Client: How does a nanobody grip a site where a greasy patch of phenylalanines and isoleucines lies beside a cluster of positively charged arginines? My target is a polyketide cyclase from Sphingomonadales.

Target sequence: MRVSSVFEADPQRVWDLVRRSDTLDFVASPILAFHPHDGAFPETWAGGRYRASLRLFGIIPLGSQTIGIEFPEGAEGMVLRDNGSGHLAKTWDHWIFIRPAPGGRTHYTDRIDVAAGILTPFVLAFARFFYAHRQRRWRRLLRG

Starting nanobody: EVQLVESGGGLVQAGGSLRLSCVASGITSSSIATAWYRQPPGNERDWVATIFFGIPFYADSVKGRFTVSRDNAKNTLYLQMNSLEPEDTATYYCWDGNYDIWGQGTLVTVSS

A model of the two together, with the target as the first chain:
Amino acid sequence: MRVSSVFEADPQRVWDLVRRSDTLDFVASPILAFHPHDGAFPETWAGGRYRASLRLFGIIPLGSQTIGIEFPEGAEGMVLRDNGSGHLAKTWDHWIFIRPAPGGRTHYTDRIDVAAGILTPFVLAFARFFYAHRQRRWRRLLRG
Amino acid sequence: EVQLVESGGGLVQAGGSLRLSCVASGITSSSIATAWYRQPPGNERDWVATIFFGIPFYADSVKGRFTVSRDNAKNTLYLQMNSLEPEDTATYYCWDGNYDIWGQGTLVTVSS
């Protein structure tokens, strides 16, 4: 599954922001909140695995999620992978592609591969909504 | 342009009821997620209730007292608030998740 937008910002600015952990909080709000199990997330994502509790609308517990940050070797350009898993979905493999667009803009793509057994179609519908929401939140972030 | 307009707020005695409405205009299709939030005086905005993929969800503090519903034909989200308590005093906001937009809010004051 893919969701794409063109942002009115240069790719380096988008890349600098996507690597900050507080960007996740901003773009997921108010649909999902991520509460790290071990203190706080690093200010800037490093490669590694991070355990977090998910809360729907900031309050309703959805169980644990592992955030698996990777910067894929040999990847051309600005690519970030969250190869995650959790209570709701056994596989939540998320790729972010940041590429130049005409006029000094950014073509931003979220690609998501989800496996949740018989619930996979429902989880995909949520994911399409959620990542579209995240990209609308990105536009707000970039204006400020 | 998509806009949300809340109405139905006012002053009510503890134990009373109010029905809030949120009318959405400029929408081309039904929203997947619509919600009510509230901001008590001097506090942060708190989640109250959501309809998500047609299923209602409630904060623990309002379960059994509040009912969220939607009339898709009128593009209107409702919040029926029963057994109101002074702690329910807040400005109530409507949120649309497809557009990430908020209404202006409607004030609810619950007196002892």

Consultant: The starting design meets the greasy patch with CDR1, CDR2 and framework side chains, and the arginines with CDR3. Every structure and binding effect here comes from a computational prediction, not a measurement. Numbering is sequential along each chain, rather than by an antibody scheme. Each mutant is built on and compared with the template, the best design so far.

Client: What do Gly97Ala and Asn98Arg do in CDR3?

Consultant: Predicted binding is reduced. Both original residues make backbone hydrogen bonds to target Arg136, and the mutant has no reliable placement. An added methyl may strain the loop, or the new arginine may repel the target's.

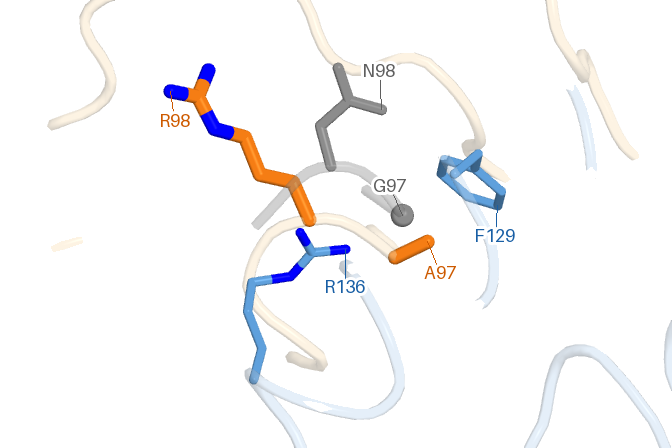
Gly97Ala and Asn98Arg near target Phe129 and Arg136, with old side chains gray, new ones orange and target residues blue. Throughout, dashed lines are the polar contacts of just the one model drawn; only those that persist from model to model count as bonds in the text.

Client: And Gly97Ala with Gly54Trp in CDR2?

Consultant: Again, predicted binding is reduced. Gly54 has no stable contact to lose, and the mutant's position is uncertain. Suspicion falls on the shared Gly97Ala, though neither mutant isolates it.

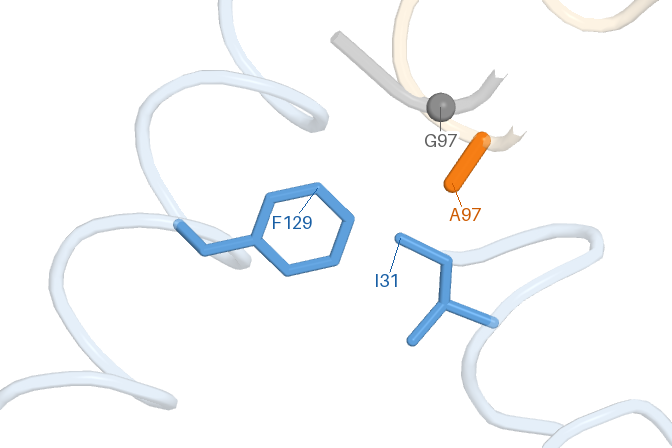
Gly97Ala beside target Ile31 and Phe129.

Client: What about Ala33Met in CDR1 with Phe52Lys in CDR2?

Consultant: The pair reduces predicted binding. Ala33 touches target Phe129, while Phe52 lies against target Phe57, Phe126 and Phe129. No dependable complex emerges, plausibly because burying a lysine's charge among those rings is costly.

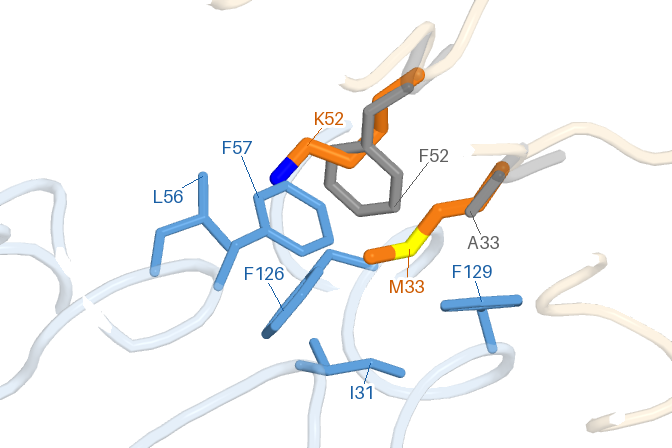
Phe52Lys and Ala33Met overlaid on the template's pose, near target Phe57, Phe126 and Phe129.

Client: Suppose the binder's CDR2 takes Phe52Leu and Phe57Met?

Consultant: Predicted binding is improved, and this becomes the template. Leu52 keeps target Phe126 and Phe129 but gives up target Phe57, while Met57 preserves the contact with target Ile60. Slimmer hydrophobic side chains may settle more easily, but the contacts alone don't explain the gain.

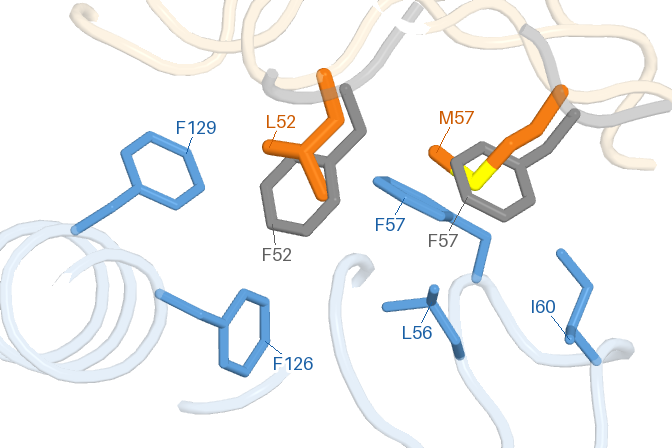
Phe52Leu and Phe57Met with target Phe57, Ile60, Phe126 and Phe129.

Client: How do Thr50Met in CDR2 and Tyr99Asp in CDR3 fare?

Consultant: Predicted binding is greatly reduced. Thr50 rests against target Phe57, whereas Tyr99 only grazes target Arg136 and Arg140. The mutant cannot be placed reliably; methionine may crowd the threonine's spot, or aspartate may disturb CDR3.

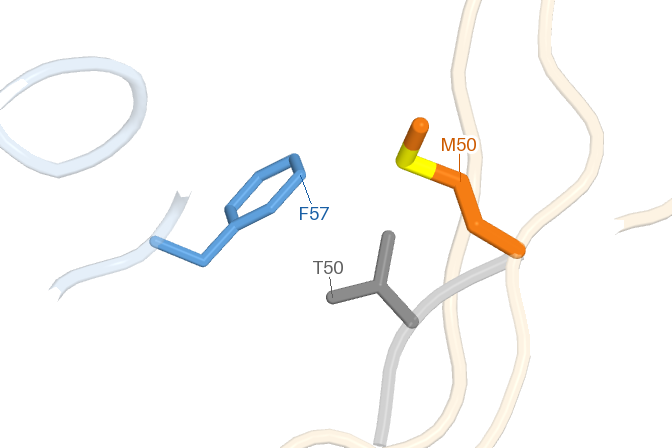
Thr50Met next to target Phe57.

Client: What does Asp100Glu do in CDR3?

Consultant: It sharply reduces predicted binding. Asp100 touches target His133, forms salt bridges with Arg137 and Arg140, and makes a backbone hydrogen bond to Arg140. Glutamate keeps the charge yet gives no trustworthy arrangement, suggesting that one extra methylene spoils the geometry.

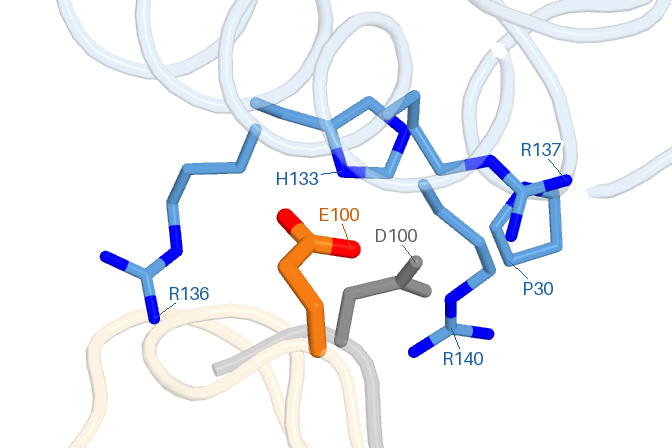
Asp100Glu among target His133, Arg136, Arg137 and Arg140.

Client: And Ala33Met with Tyr99Glu?

Consultant: Predicted binding is improved, so both replacements enter the template. Where alanine reaches only target Phe129, Met33 also reaches target Ile31 and Phe57. Glu99 just brushes target Arg136. Meanwhile, binder Met57 shifts from target Ile60 to Phe57, and binder Leu52 loses target Phe129. Better hydrophobic filling and a negative charge near the arginines could both contribute.

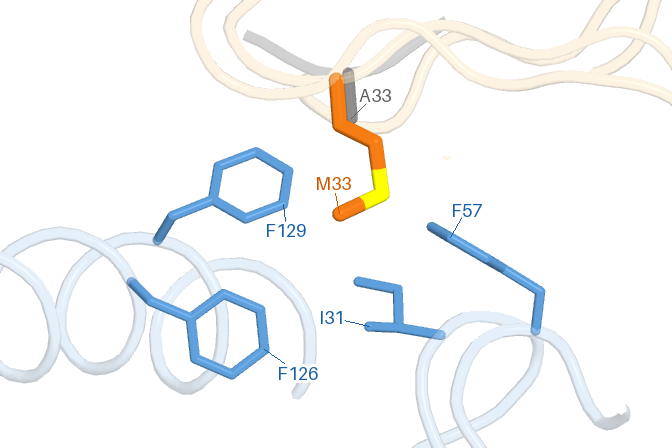
Ala33Met with target Ile31, Phe57, Phe126 and Phe129.

Client: What happens with Thr50Trp plus Trp95Val in CDR3?

Consultant: Predicted binding is much reduced. In the template, Thr50 meets target Phe57, and Trp95 covers target Pro30, Ile31 and His133. The mutant's placement is unresolved, perhaps because one replacement overfills a space while the other leaves a hollow.

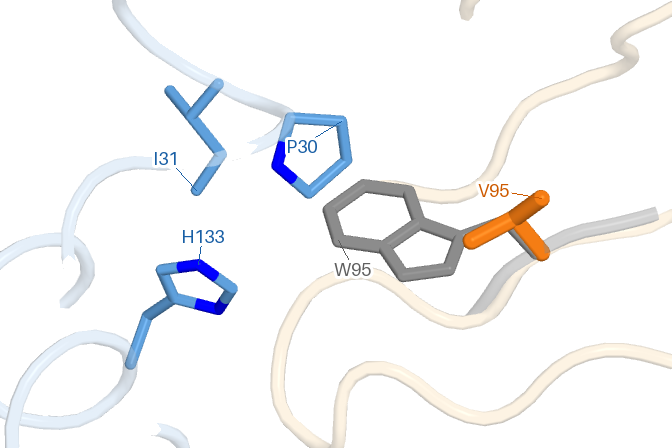
Trp95Val superimposed on the template's pose, by target Pro30, Ile31 and His133.

Client: How about Glu99Asp and Asp100Tyr?

Consultant: They strongly reduce predicted binding. Glu99 has only a glancing contact with target Arg136, but tyrosine cannot reproduce Asp100's salt bridges. With no credible complex, the neighboring aspartate appears to be no substitute.

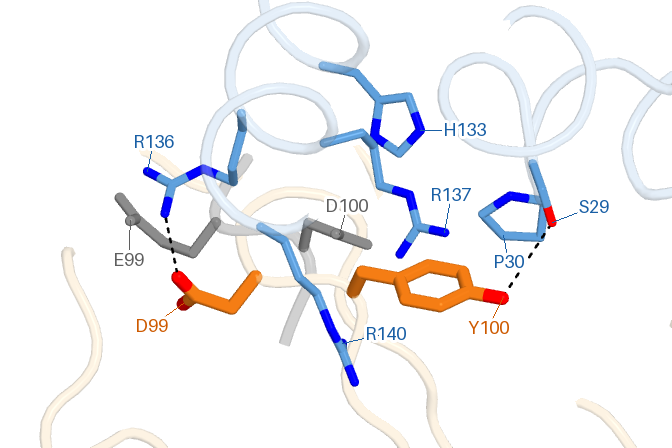
Asp100Tyr and Glu99Asp near target His133, Arg136, Arg137 and Arg140.

Client: And Phe53Met in CDR2 with Asn98Lys?

Consultant: Predicted binding is heavily reduced. Phe53 leans on target Ala125 and Phe126, and Asn98 has its backbone bond to target Arg136. The new contacts are uncertain; losing a flat ring or bringing positive charge toward the arginines could be responsible.

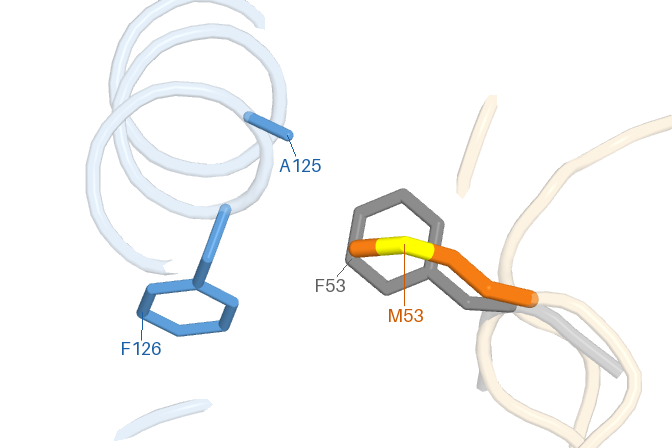
Phe53Met beside target Ala125 and Phe126.

Client: What does Ile32Asp do in CDR1?

Consultant: Predicted binding is essentially unchanged, and the template keeps isoleucine. Either side chain contacts target Phe129. Tolerance of a charge suggests that this position is partly exposed to water.

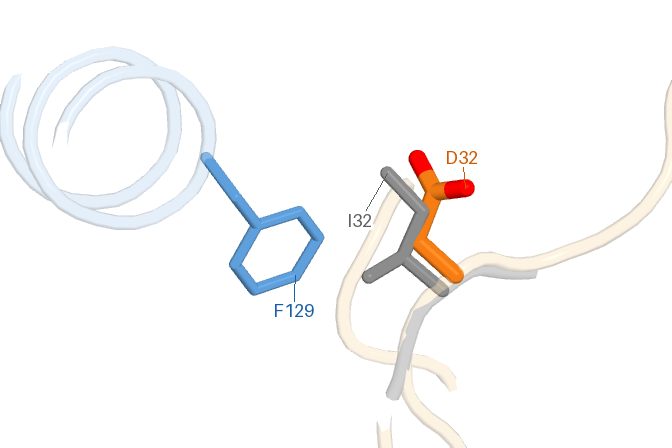
Ile32Asp next to target Phe129.

Client: What about Ile32Phe with Leu52Ile?

Consultant: Here predicted binding is greatly reduced. Ile32 sits against target Phe129, and Leu52 now only skims target Phe126. The mutant finds no convincing fit, possibly because of the ring's bulk or isoleucine's branching near the backbone.

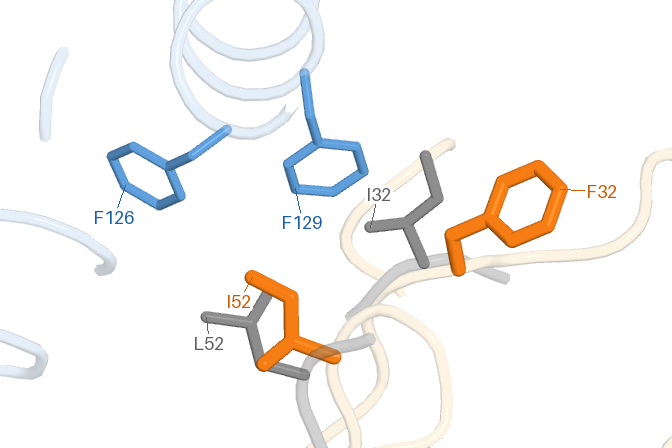
Leu52Ile and Ile32Phe with target Phe126 and Phe129.

Client: Suppose the binder takes Met33Phe and Met57Leu?

Consultant: That reduces predicted binding severely. Both methionines touch target Phe57, and Met33 also reaches target Ile31 and Phe129. No reliable arrangement results, so their flexible, unbranched chains may fit where a ring or fork cannot.

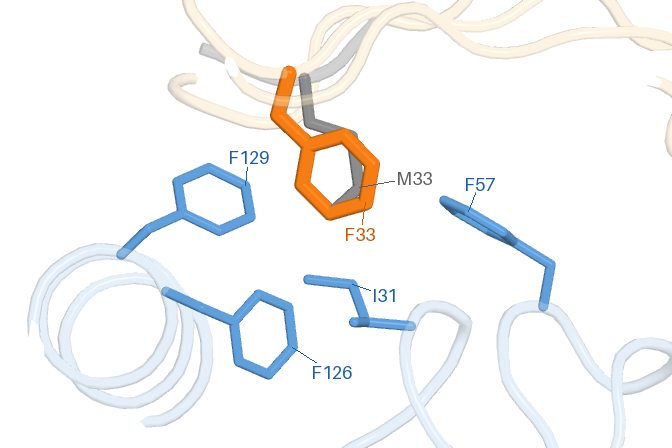
Met33Phe among target Ile31, Phe57, Phe126 and Phe129.

Client: How does Trp95Tyr fare?

Consultant: Predicted binding is greatly improved, making this the template. Tryptophan touches target Pro30, Ile31 and His133, while tyrosine keeps only Pro30. However, binder Gly97 gains a backbone hydrogen bond to target His133, and binder Asn98 now meets target Phe129. The smaller ring probably lets CDR3 settle against the target's helix.

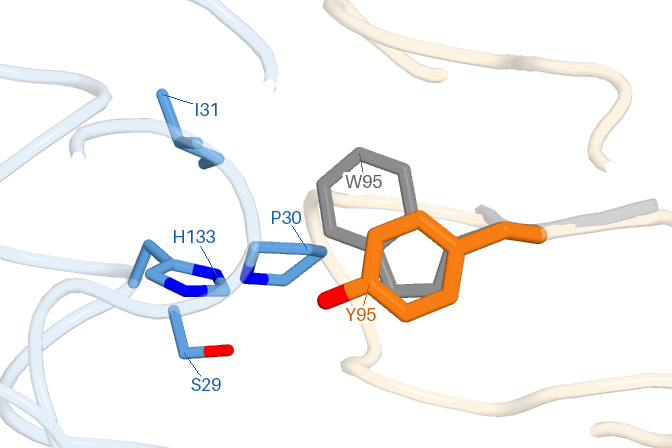
Trp95Tyr near target Ser29, Pro30, Ile31 and His133.

Client: And Leu52Arg with Ile101Glu in CDR3?

Consultant: Predicted binding is sharply reduced. Leu52 contacts target Phe126, while Ile101 has no consistent partner. The mutant's position is doubtful, but as with lysine, a charge at 52 seems ill suited to the aromatic patch.

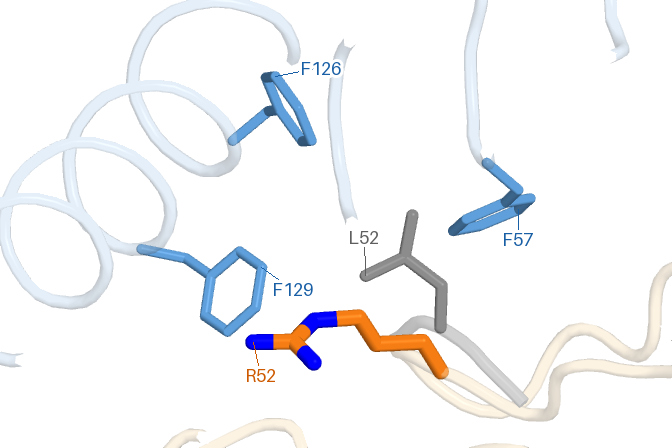
Leu52Arg overlaid on the template's pose, near target Phe57, Phe126 and Phe129.

Client: What do Gly97Phe and Ile101Met do?

Consultant: They reduce predicted binding by a wide margin. Phe97 keeps the backbone bond to target His133 and adds contacts with target Pro30, Ile31, Phe57 and Phe129. Position 101 still has no lasting contact, and binder Asp100 loses its contact with His133. The ring may displace the loop, so more contact need not mean a better fit.

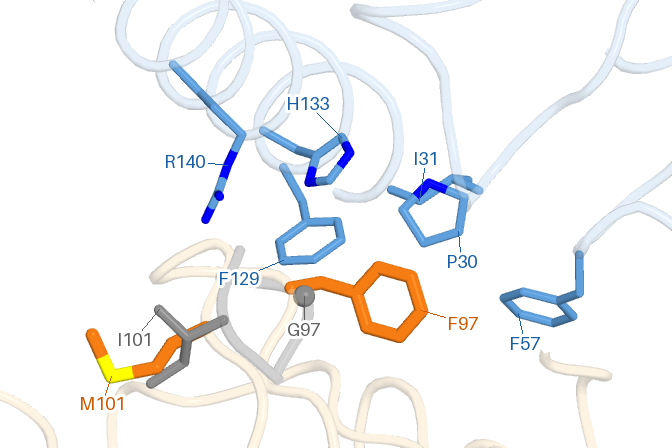
Gly97Phe and Ile101Met with target Pro30, Ile31, Phe57, Phe129 and His133.

Client: What about Leu52Val and Phe53Asp?

Consultant: Predicted binding is strongly reduced. Both original residues touch target Phe126, and Phe53 also covers target Ala125. The mutant cannot be positioned with confidence; valine may fall short, and aspartate is a poor match for a nonpolar surface.

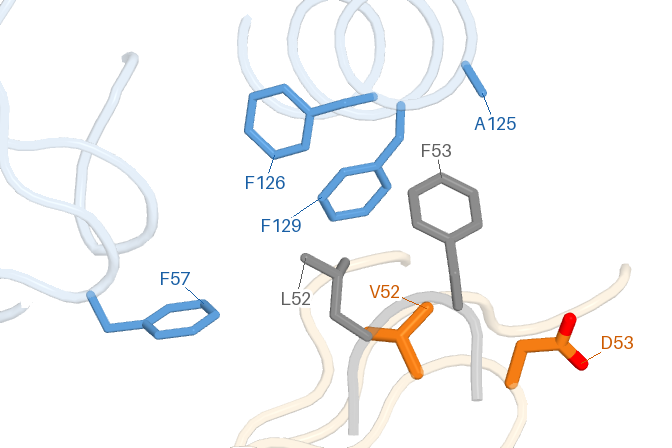
Leu52Val and Phe53Asp superimposed on the template's pose, by target Ala125, Phe126 and Phe129.

Client: Which design comes out best?

Consultant: The one carrying Ala33Met, Phe52Leu, Phe57Met, Trp95Tyr and Tyr99Glu. Its predicted binding is greatly improved over the start, and its interface is confidently modelled, with Glu99 now forming a salt bridge to target Arg136.

Final sequence: EVQLVESGGGLVQAGGSLRLSCVASGITSSSIMTAWYRQPPGNERDWVATILFGIPMYADSVKGRFTVSRDNAKNTLYLQMNSLEPEDTATYYCYDGNEDIWGQGTLVTVSS

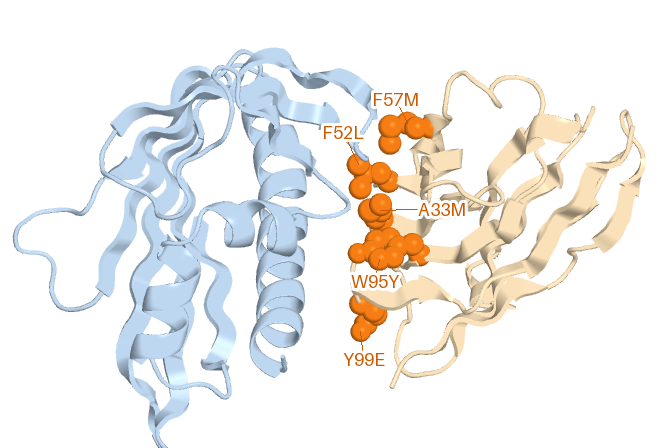
The final complex, with the target pale blue, the binder pale orange and side chains that differ from the start as orange spheres.

Client: So what does this target want from a binder?

Consultant: Over the greasy patch, the predictions favor adaptable hydrophobic side chains: methionines at binder positions 33 and 57 and leucine at 52, alongside a small Thr50 and an aromatic Phe53. Framework Tyr37 and Trp47 also make contact but are untested, while position 32 tolerates aspartate.

In CDR3, they favor tyrosine over tryptophan at 95, Gly97 and Asn98 for backbone hydrogen bonds, and Glu99 and Asp100 facing the target's arginines. They disfavor charge at 52 or 53, added bulk at 50 or 97, positive charge at 98, and even a slightly longer acid at 100. The preferences at 95 and 100 rest on single replacements; the others come from pairs and are less certain.